Changing a nanobody against a Chimaeribacter DUF4440 protein

The target is a DUF4440 domain-containing protein from Chimaeribacter: MQKELARRAERSVMDIHDTIQQIYTLPIDDAQNRVAELMSQFRPDFRMLTSQGSWLSYGQVKRFFKNSAGVQPGLRIEISQCETLAIEGSLVAIRYRETHHAKGAATQRVSVAMIDVSTQPARWRYLQERTFNT

The starting nanobody, numbered sequentially along its chain: QVQLQESGGGLVQAGGSLRLSCAGSGRISRFAIVAWFRQAPGKEREFVSSIQSMNGYTVYRDSVKGRFTIARDNAANAVYLQMNSLKPEDTAVYYCAAYPRGEYEYYWGQGTQVTVSS

Co-folded model of the target and the binder:
């Protein structure tokens, strides 16, 4: 039971970032369709704390990705070091590293997410991220 | 707060050229991406071109590829959009947009009108 919930959370981390990579990299019309797919993976009450200390809501995340469609062709997102921190009911807290590779540059982020895995797709409740320079 | 301002729009004959400029109240190099969008009357705003701050990588909408060139000039603290071989279909208000590193919110200019007559 708990191993399956953890696997669902880790798959959700991989799937959401594959969708984000598609938004940035596909032709603009195709990327716009991926924004709807992305937003289906968030709860309406989702909140994110950014590296700059700003809070983002569901609507602000949607607006950001709509404006980001097709703007970074060649971006590759790599997820590593997934670690389940806690499971409470269907809510999984998971930590991971996210590396963005673009044309000889890389940036890294470490994040903690709280993901509700009671549905398919799983839905993100919370994200906190910290960006590092290489 | 960062404010962006476009300039260089105007009226031009088909086949002509214009150069748009985007300048900011702060250092434009602090933005992760600077992009141009355009909006024709009655249509949705659409992406035109972008340039990444760190590596200078550029992206173009297919319909403008080969005709438009985006470039950053750090000494002038500006991003330019050179528009060549203009067509009536390029008529729109052109907007500069950008976001700072580590933020997830685009900042927008007020727009500059480009009108291409046949």
């Amino acid at each position: 039971m708990q191993k399956e919930l953890a696997r669902r959370a880790e798959r959700s981390v991989m799937d959401i970032h594959d969708t984000i990579q598609q938004i940035y990299t596909l032709p603009i019309d195709d990327a716009q369709n991926r924004v709807a797919e992305l937003m289906s993976q968030f709860r309406p009450d989702f909140r994110m704390l950014t590296s700059q200390g700003s809070w983002l809501s569901y609507g602000q995340v949607k607006r950001f990705f709509k404006n980001s469609a097709g703007v970074q062709p060649g971006l590759r997102i790599e997820i590593s070091q997934c670690e389940t921190l806690a499971i409470e009911g269907s809510l999984v807290a998971i930590r991971y590293r996210e590396t963005h590779h673009a044309k000889g540059a890389a940036t890294q982020r470490v994040s903690v997410a709280m993901i509700d895995v009671s549905t398919q797709p799983a839905r993100w409740r919370y994200l906190q991220e910290r960006t590092f320079n290489t | 707060q960062v404010q962006l301002q476009e300039s260089g729009g105007g009226l031009v004959q088909a086949g002509g050229s214009l150069r748009l400029s985007c300048a900011g109240s702060g250092r434009i190099s602090r933005f992760a991406i600077v992009a141009w969008f355009r909006q024709a009357p009655g249509k949705e705003r659409e992406f035109v071109s972008s340039i990444q701050s760190m590596n200078g990588y550029t992206v173009y909408r297919d319909s403008v590829k080969g005709r438009f060139t985006i470039a950053r000039d750090n000494a002038a603290n500006a991003v330019y959009l050179q528009m060549n071989s203009l067509k009536p279909e390029d008529t729109a208000v052109y907007y500069c947009a950008a976001y700072p590193r580590g933020e997830y919110e685009y900042y927008w200019g007020q727009g500059t009108q480009v009108t291409v007559s046949s």

Every structure and binding effect here is a computer prediction, not a measurement.

What does Y104H do to the binder, whose CDR3 tyrosine lies against target M48, T50, L56 and F64 and hydrogen-bonds to E129? The mutant comes out behind the starting design in the prediction and is dropped. It cannot be placed reliably on the target, perhaps because histidine is too small and polar for this partly hydrophobic site.

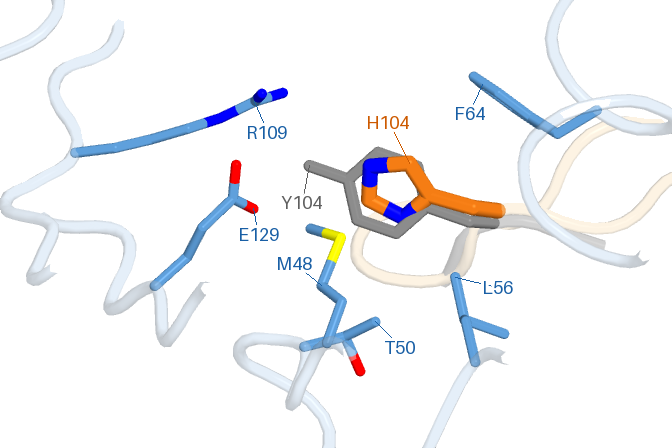
Y104H, with the old side chain gray, the new one orange, and target residues including M48, F64 and E129 blue. Throughout, dashed lines are the polar contacts of just the one model drawn; the text goes by what most predictions agree on, which may be fewer bonds.

How does Y57R+Y99L+Y106W fare? In CDR2, Y57 touches target P73 and K103; in CDR3, Y99 and Y106 touch target F64, and Y106 hydrogen-bonds to S68 and the N67 backbone. This mutant comes out ahead and becomes the best design so far. R57 bonds to the target's P73 backbone, L99 still meets F64, and W106 covers F64, N67 and now V71 while keeping the S68 bond. The broader ring may bury more surface, though no single change can be credited.

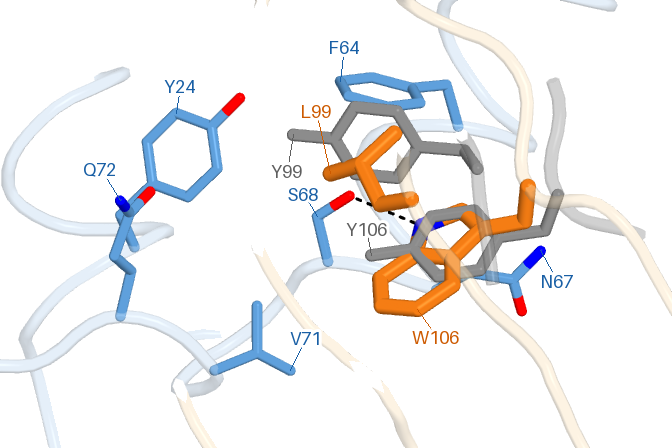
Y106W and Y99L beside target F64, N67, S68 and V71.

What about G102T+E103Y+W106Q, all in CDR3? G102 grazes target Q52, R109 and T131, E103 rests on target Q52, and W106 covers the F64 patch. The prediction puts it far behind the best design so far. Q106 hydrogen-bonds to target N67, S68 and the F64 backbone, but L99 moves from F64 to V71. Polar bonds may be poor compensation for the lost ring.

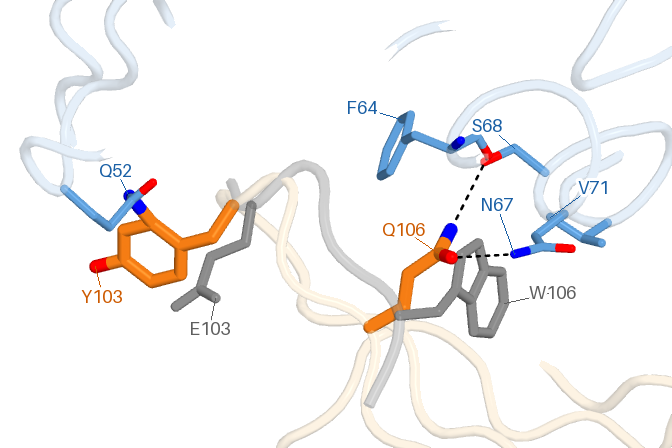
W106Q and E103Y with target Q52, F64, N67 and S68.

Does I33T+Y104F+W106M help, given that I33 in CDR1 touches target V71 and Q72, Y104 bonds to target R109 and E129, and W106 to S68? It comes out far behind. The binder shifts, and although T33 bonds to the target's V71 backbone, F104 and M106 make no hydrogen bonds. Losing those polar anchors probably contributes.

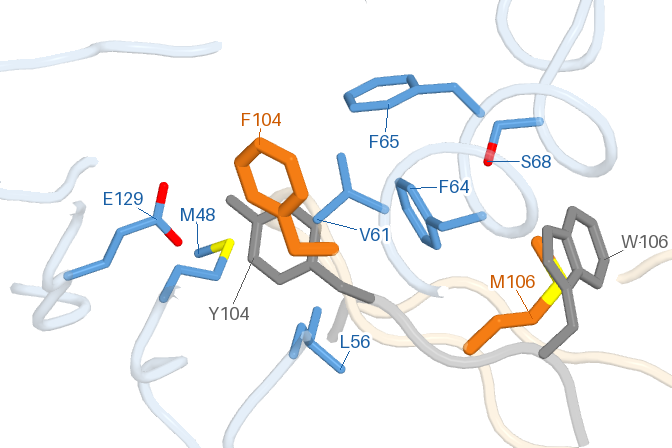
Y104F and W106M among target M48, F64, F65, S68 and E129.

What follows from I33M+Q52L+L99E? I33 meets target V71 and Q72, the binder's Q52 in CDR2 touches target Q72 and bonds to the P73 backbone, and L99 meets F64. This mutant falls behind in the prediction. The binder repositions, L52 lacks the backbone bond, and E99 sets a charge against target F64, plausibly an unwelcome neighbor for a nonpolar ring.

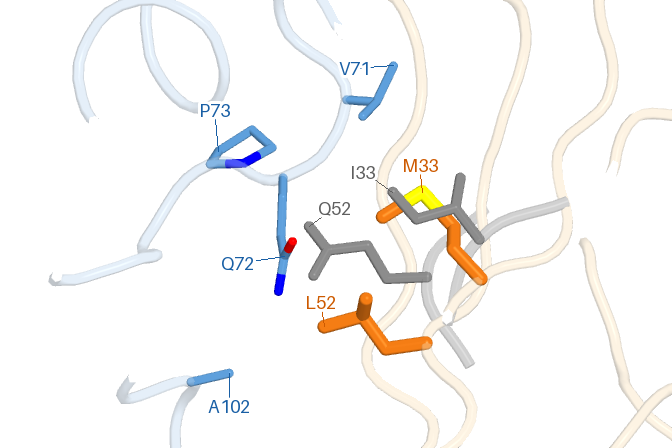
Binder I33M and Q52L near target V71, Q72 and P73.

Where does S50K+R57I+V59D+Y104D land? In CDR2, S50 grazes target V71, R57 bonds to P73, and V59 touches I28 and P73, while Y104 occupies the target's M48 site. It lands far behind, with no dependable modelled arrangement. New charges beside hydrophobic target residues are a likely cause.

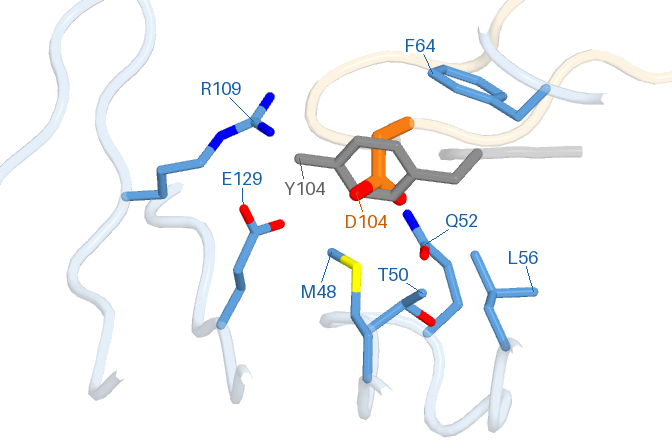
Y104D with target M48, L56, F64, R109 and E129.

What does Q52E do alone, where the binder's glutamine touches target Q72 and bonds to the P73 backbone? It comes out ahead in the prediction and is carried forward. E52 hydrogen-bonds to target Q72 instead, and W106 loses contact with V71. A carboxylate is a good acceptor for an amide, which may explain the gain.

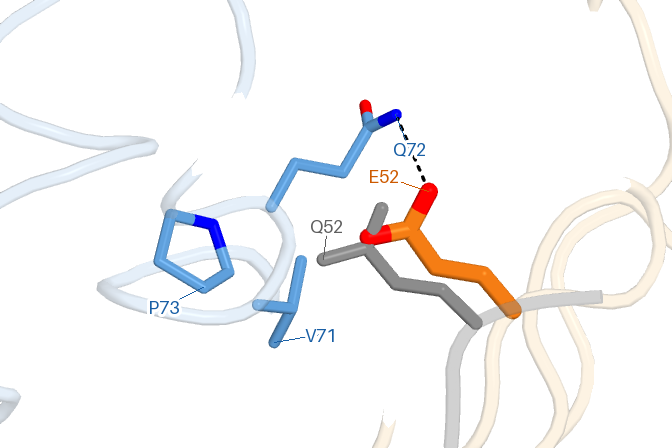
Binder Q52E beside target V71, Q72 and P73.

And W106Q alone, replacing the ring that lies on target F64 and N67 and bonds to S68? The mutant ends up far behind. Q106 touches target F64 and bonds to N67, but the S68 bond disappears and L99 leaves F64. This isolates position 106 and suggests that tryptophan holds together a hydrophobic cluster around target F64.

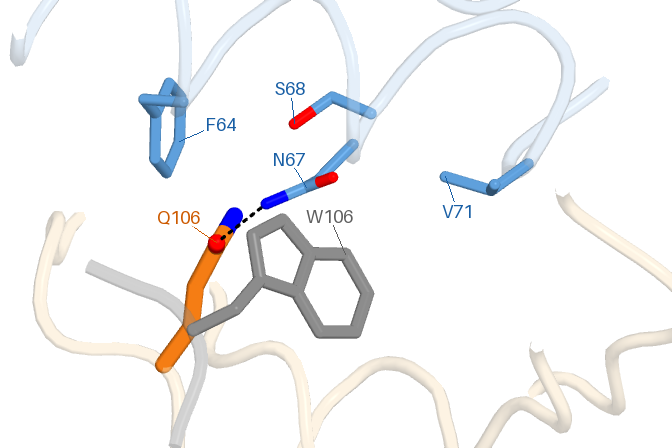
W106Q facing target F64, N67, S68 and V71.

How does L99P+Y104I+W106F compare, when all three original residues touch target F64? In the prediction it is far behind. P99 makes no lasting contact, and I104 and F106 keep some packing but lose the bonds to target R109, E129 and S68. New hydrogen bonds elsewhere apparently cannot make up the difference.

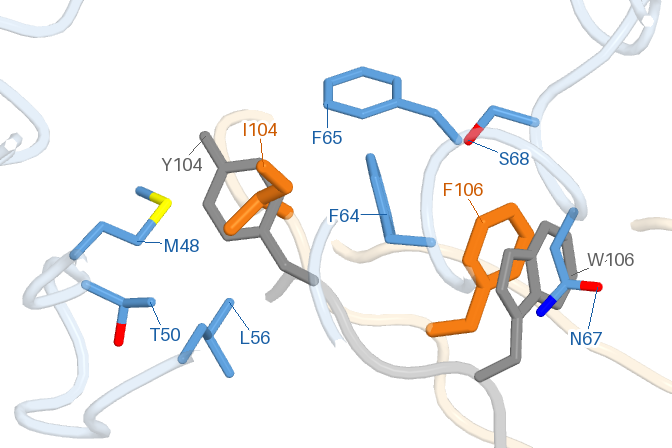
Y104I and W106F with target M48, F64, F65 and S68.

What happens with I33Y+E52M+G102V, where I33 touches target V71 and Q72, E52 bonds to Q72, and G102 skims the target's Q52? It comes out far behind. Y33 bonds to the target's V71 backbone and V102 reaches T131, but M52 finds no stable partner. Losing the Q72 bond may outweigh those additions.

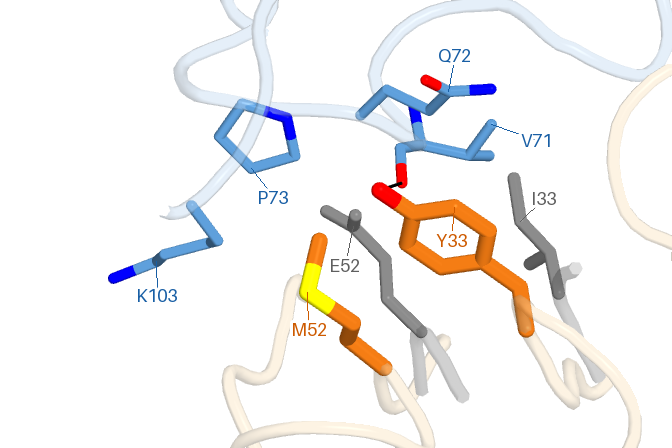
I33Y and E52M near target V71, Q72 and P73.

Does S50T+N55P+L99N make a difference? S50 and N55 in CDR2 only brush target V71 and K103, respectively, while L99 rests on F64. The mutant trails far behind the best design so far. T50 and P55 settle against those same partners, but N99 hardly reaches target F64, hinting that position 99 needs a nonpolar side chain with enough reach.

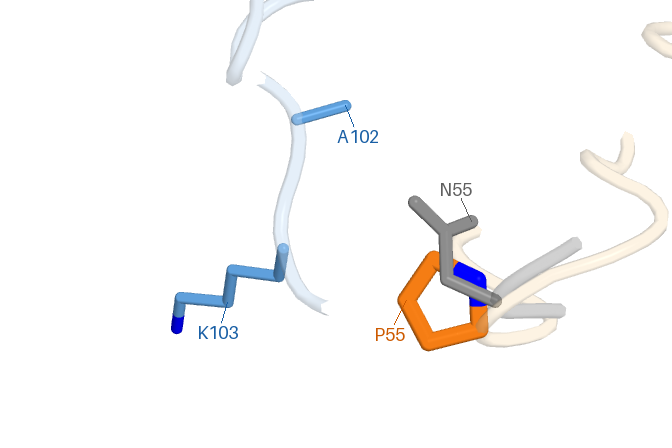
N55P beside target A102 and K103.

What of R57Y+V59F+Y104H+W106L? R57 and V59 lie on target P73, V59 also on V71, and Y104 and W106 share F64. The prediction places it far behind. No trustworthy complex emerges, so contacts cannot explain the result, though Y104H was already unfavorable alone.

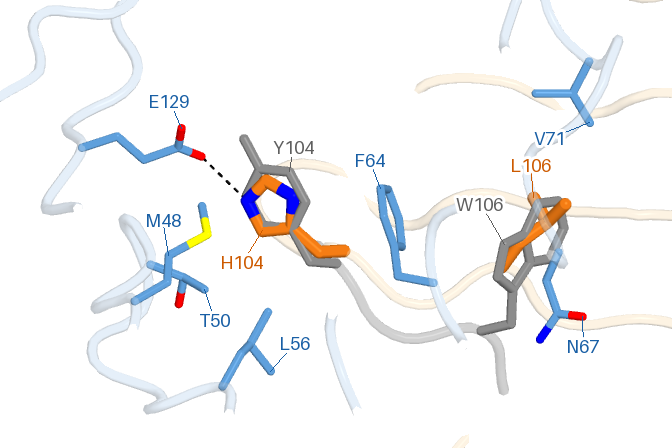
Y104H and W106L among target M48, F64, N67 and E129.

How does S50L+E52D+M54F+W106F turn out? S50 and M54 in CDR2 graze target V71 and A105, while E52 bonds to target Q72 and W106 to S68. It finishes far behind and has no reliable placement. Added bulk in CDR2, a shorter acid and the missing indole nitrogen could each contribute.

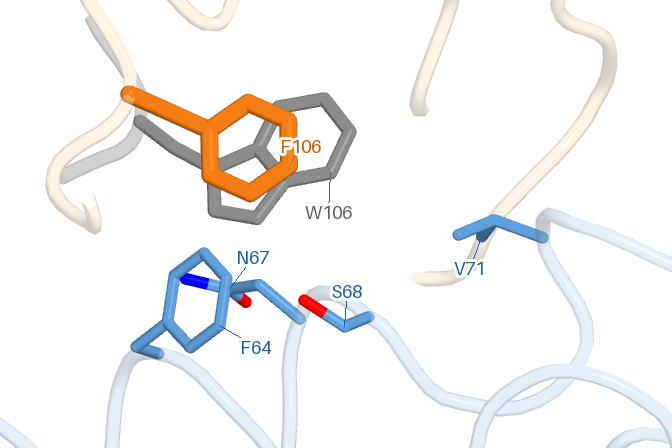
W106F with target F64, N67, S68 and V71.

What comes of S53N+M54S+P100D+G102N? S53 in CDR2 and P100 in CDR3 have no lasting contacts, and M54 and G102 only skim target A105 and Q52. This mutant comes out ahead in the prediction, and all four changes are kept. N102 hydrogen-bonds to target R109 and touches T131, while the other new residues make little or no contact. The unchanged R101 now meets target Y24 and bonds to Q72, and S50 bonds to the V71 backbone, so the benefit may partly come from resettled loops.

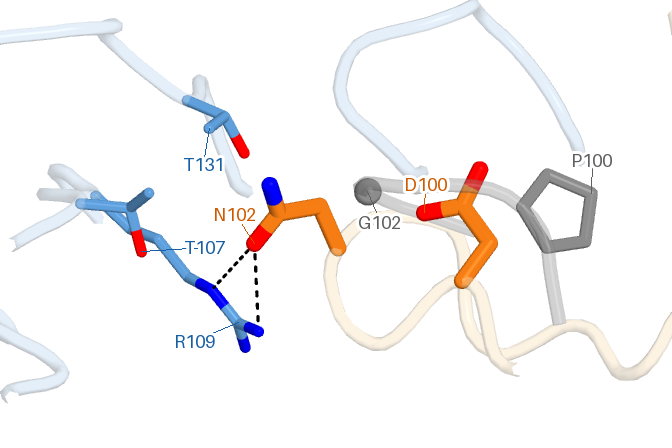
G102N and P100D near target T107, R109 and T131.

Where does A32K+S50Q+R101F+N102Q stand? A32 in CDR1 grazes target Q72, S50 bonds to V71 and N102 to R109, while R101 lies on target Y24 and L75 and bonds to Q72, H100 and R109. It comes out far behind. F101 still touches target Y24, but neither it nor Q102 forms hydrogen bonds, and E52 loses Q72. Dismantling this polar network is the likely cost.

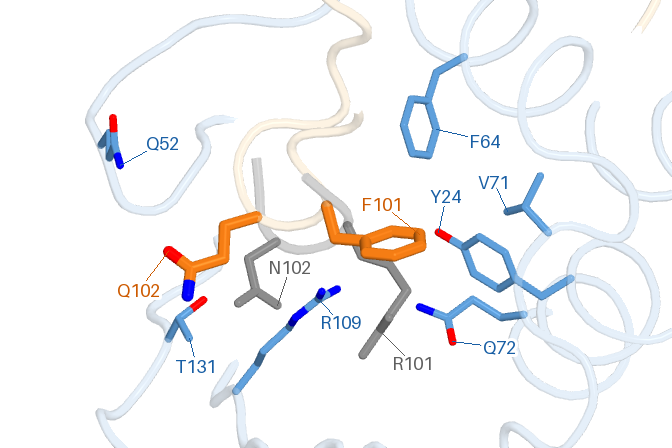
R101F and N102Q with target Y24, Q72, R109 and T131.

What is the effect of S50L+E52Y+E105D, where S50 bonds to the target's V71 backbone, E52 bonds to Q72, and E105 in CDR3 brushes F64? The prediction leaves it far behind. Y52 bonds to the V71 backbone in place of Q72, and R101 loses target Y24, Q72 and L75. Bulkier CDR2 residues may be displacing the arginine.

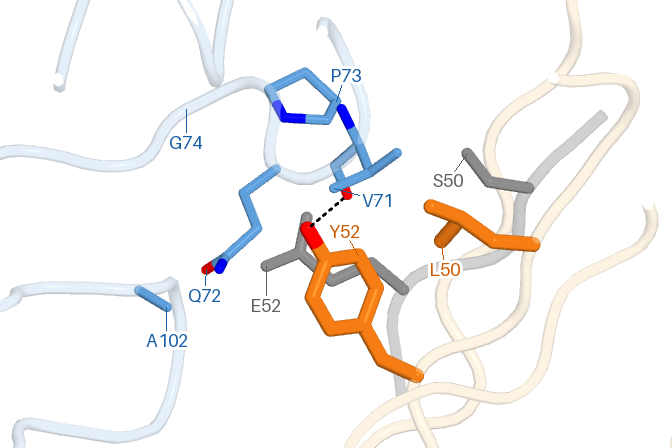
E52Y and S50L beside target V71, Q72 and P73.

What does Y104E do, given that the tyrosine now contacts target M48, L56, F64 and F65 and bonds to R109 and E129? It comes out far behind. E104 turns toward target T50 and S51, leaves the hydrophobic residues and sits near the like-charged E129, while R101 loses Y24 and its Q72 bond. Lost burial and charge repulsion probably act together.

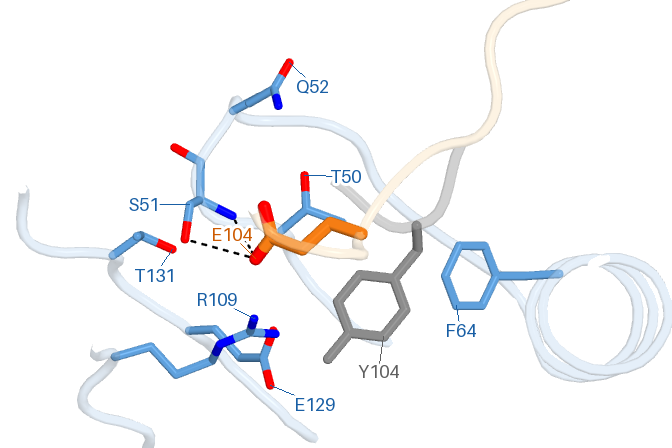
Y104E among target T50, S51, F64, R109 and E129.

The best design overall carries Q52E+S53N+M54S+Y57R+Y99L+P100D+G102N+Y106W and comes out far ahead of the start, with a confidently predicted interface: QVQLQESGGGLVQAGGSLRLSCAGSGRISRFAIVAWFRQAPGKEREFVSSIENSNGRTVYRDSVKGRFTIARDNAANAVYLQMNSLKPEDTAVYYCAALDRNEYEWYWGQGTQVTVSS

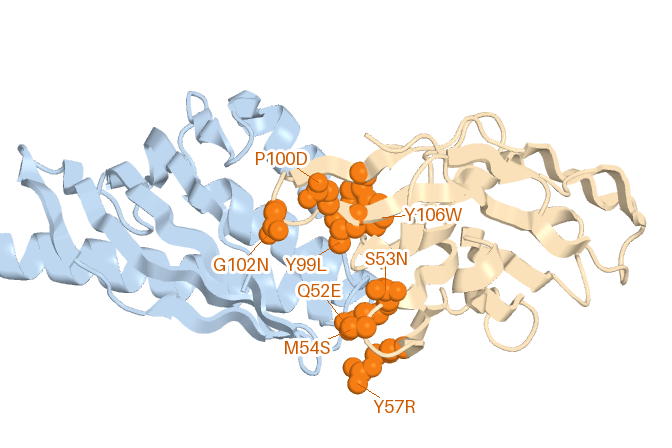
The whole final complex, with the target pale blue, the binder pale orange and side chains that differ from the start as orange spheres.

The predictions favor a binder that surrounds target F64 with aromatic side chains able to hydrogen-bond. The clearest cases, each tested by single changes, are tyrosine at 104, reaching target R109 and E129, and tryptophan at 106, reaching S68. Leucine at 99 appears to complete that cluster.

Around it, they favor glutamate at binder position 52 for target Q72 and, on evidence from combined changes only, arginine at 101, asparagine at 102 and a small serine at 50. Binder I33, F47, R57 and V59 cover the target's V71 to P73 loop. The predictions argue against smaller or charged replacements at 104, giving up the tryptophan at 106 and, less certainly, polar residues at 99 or bulk at 50 and 52. Extra contacts elsewhere do not rescue the mutants that lose these central features.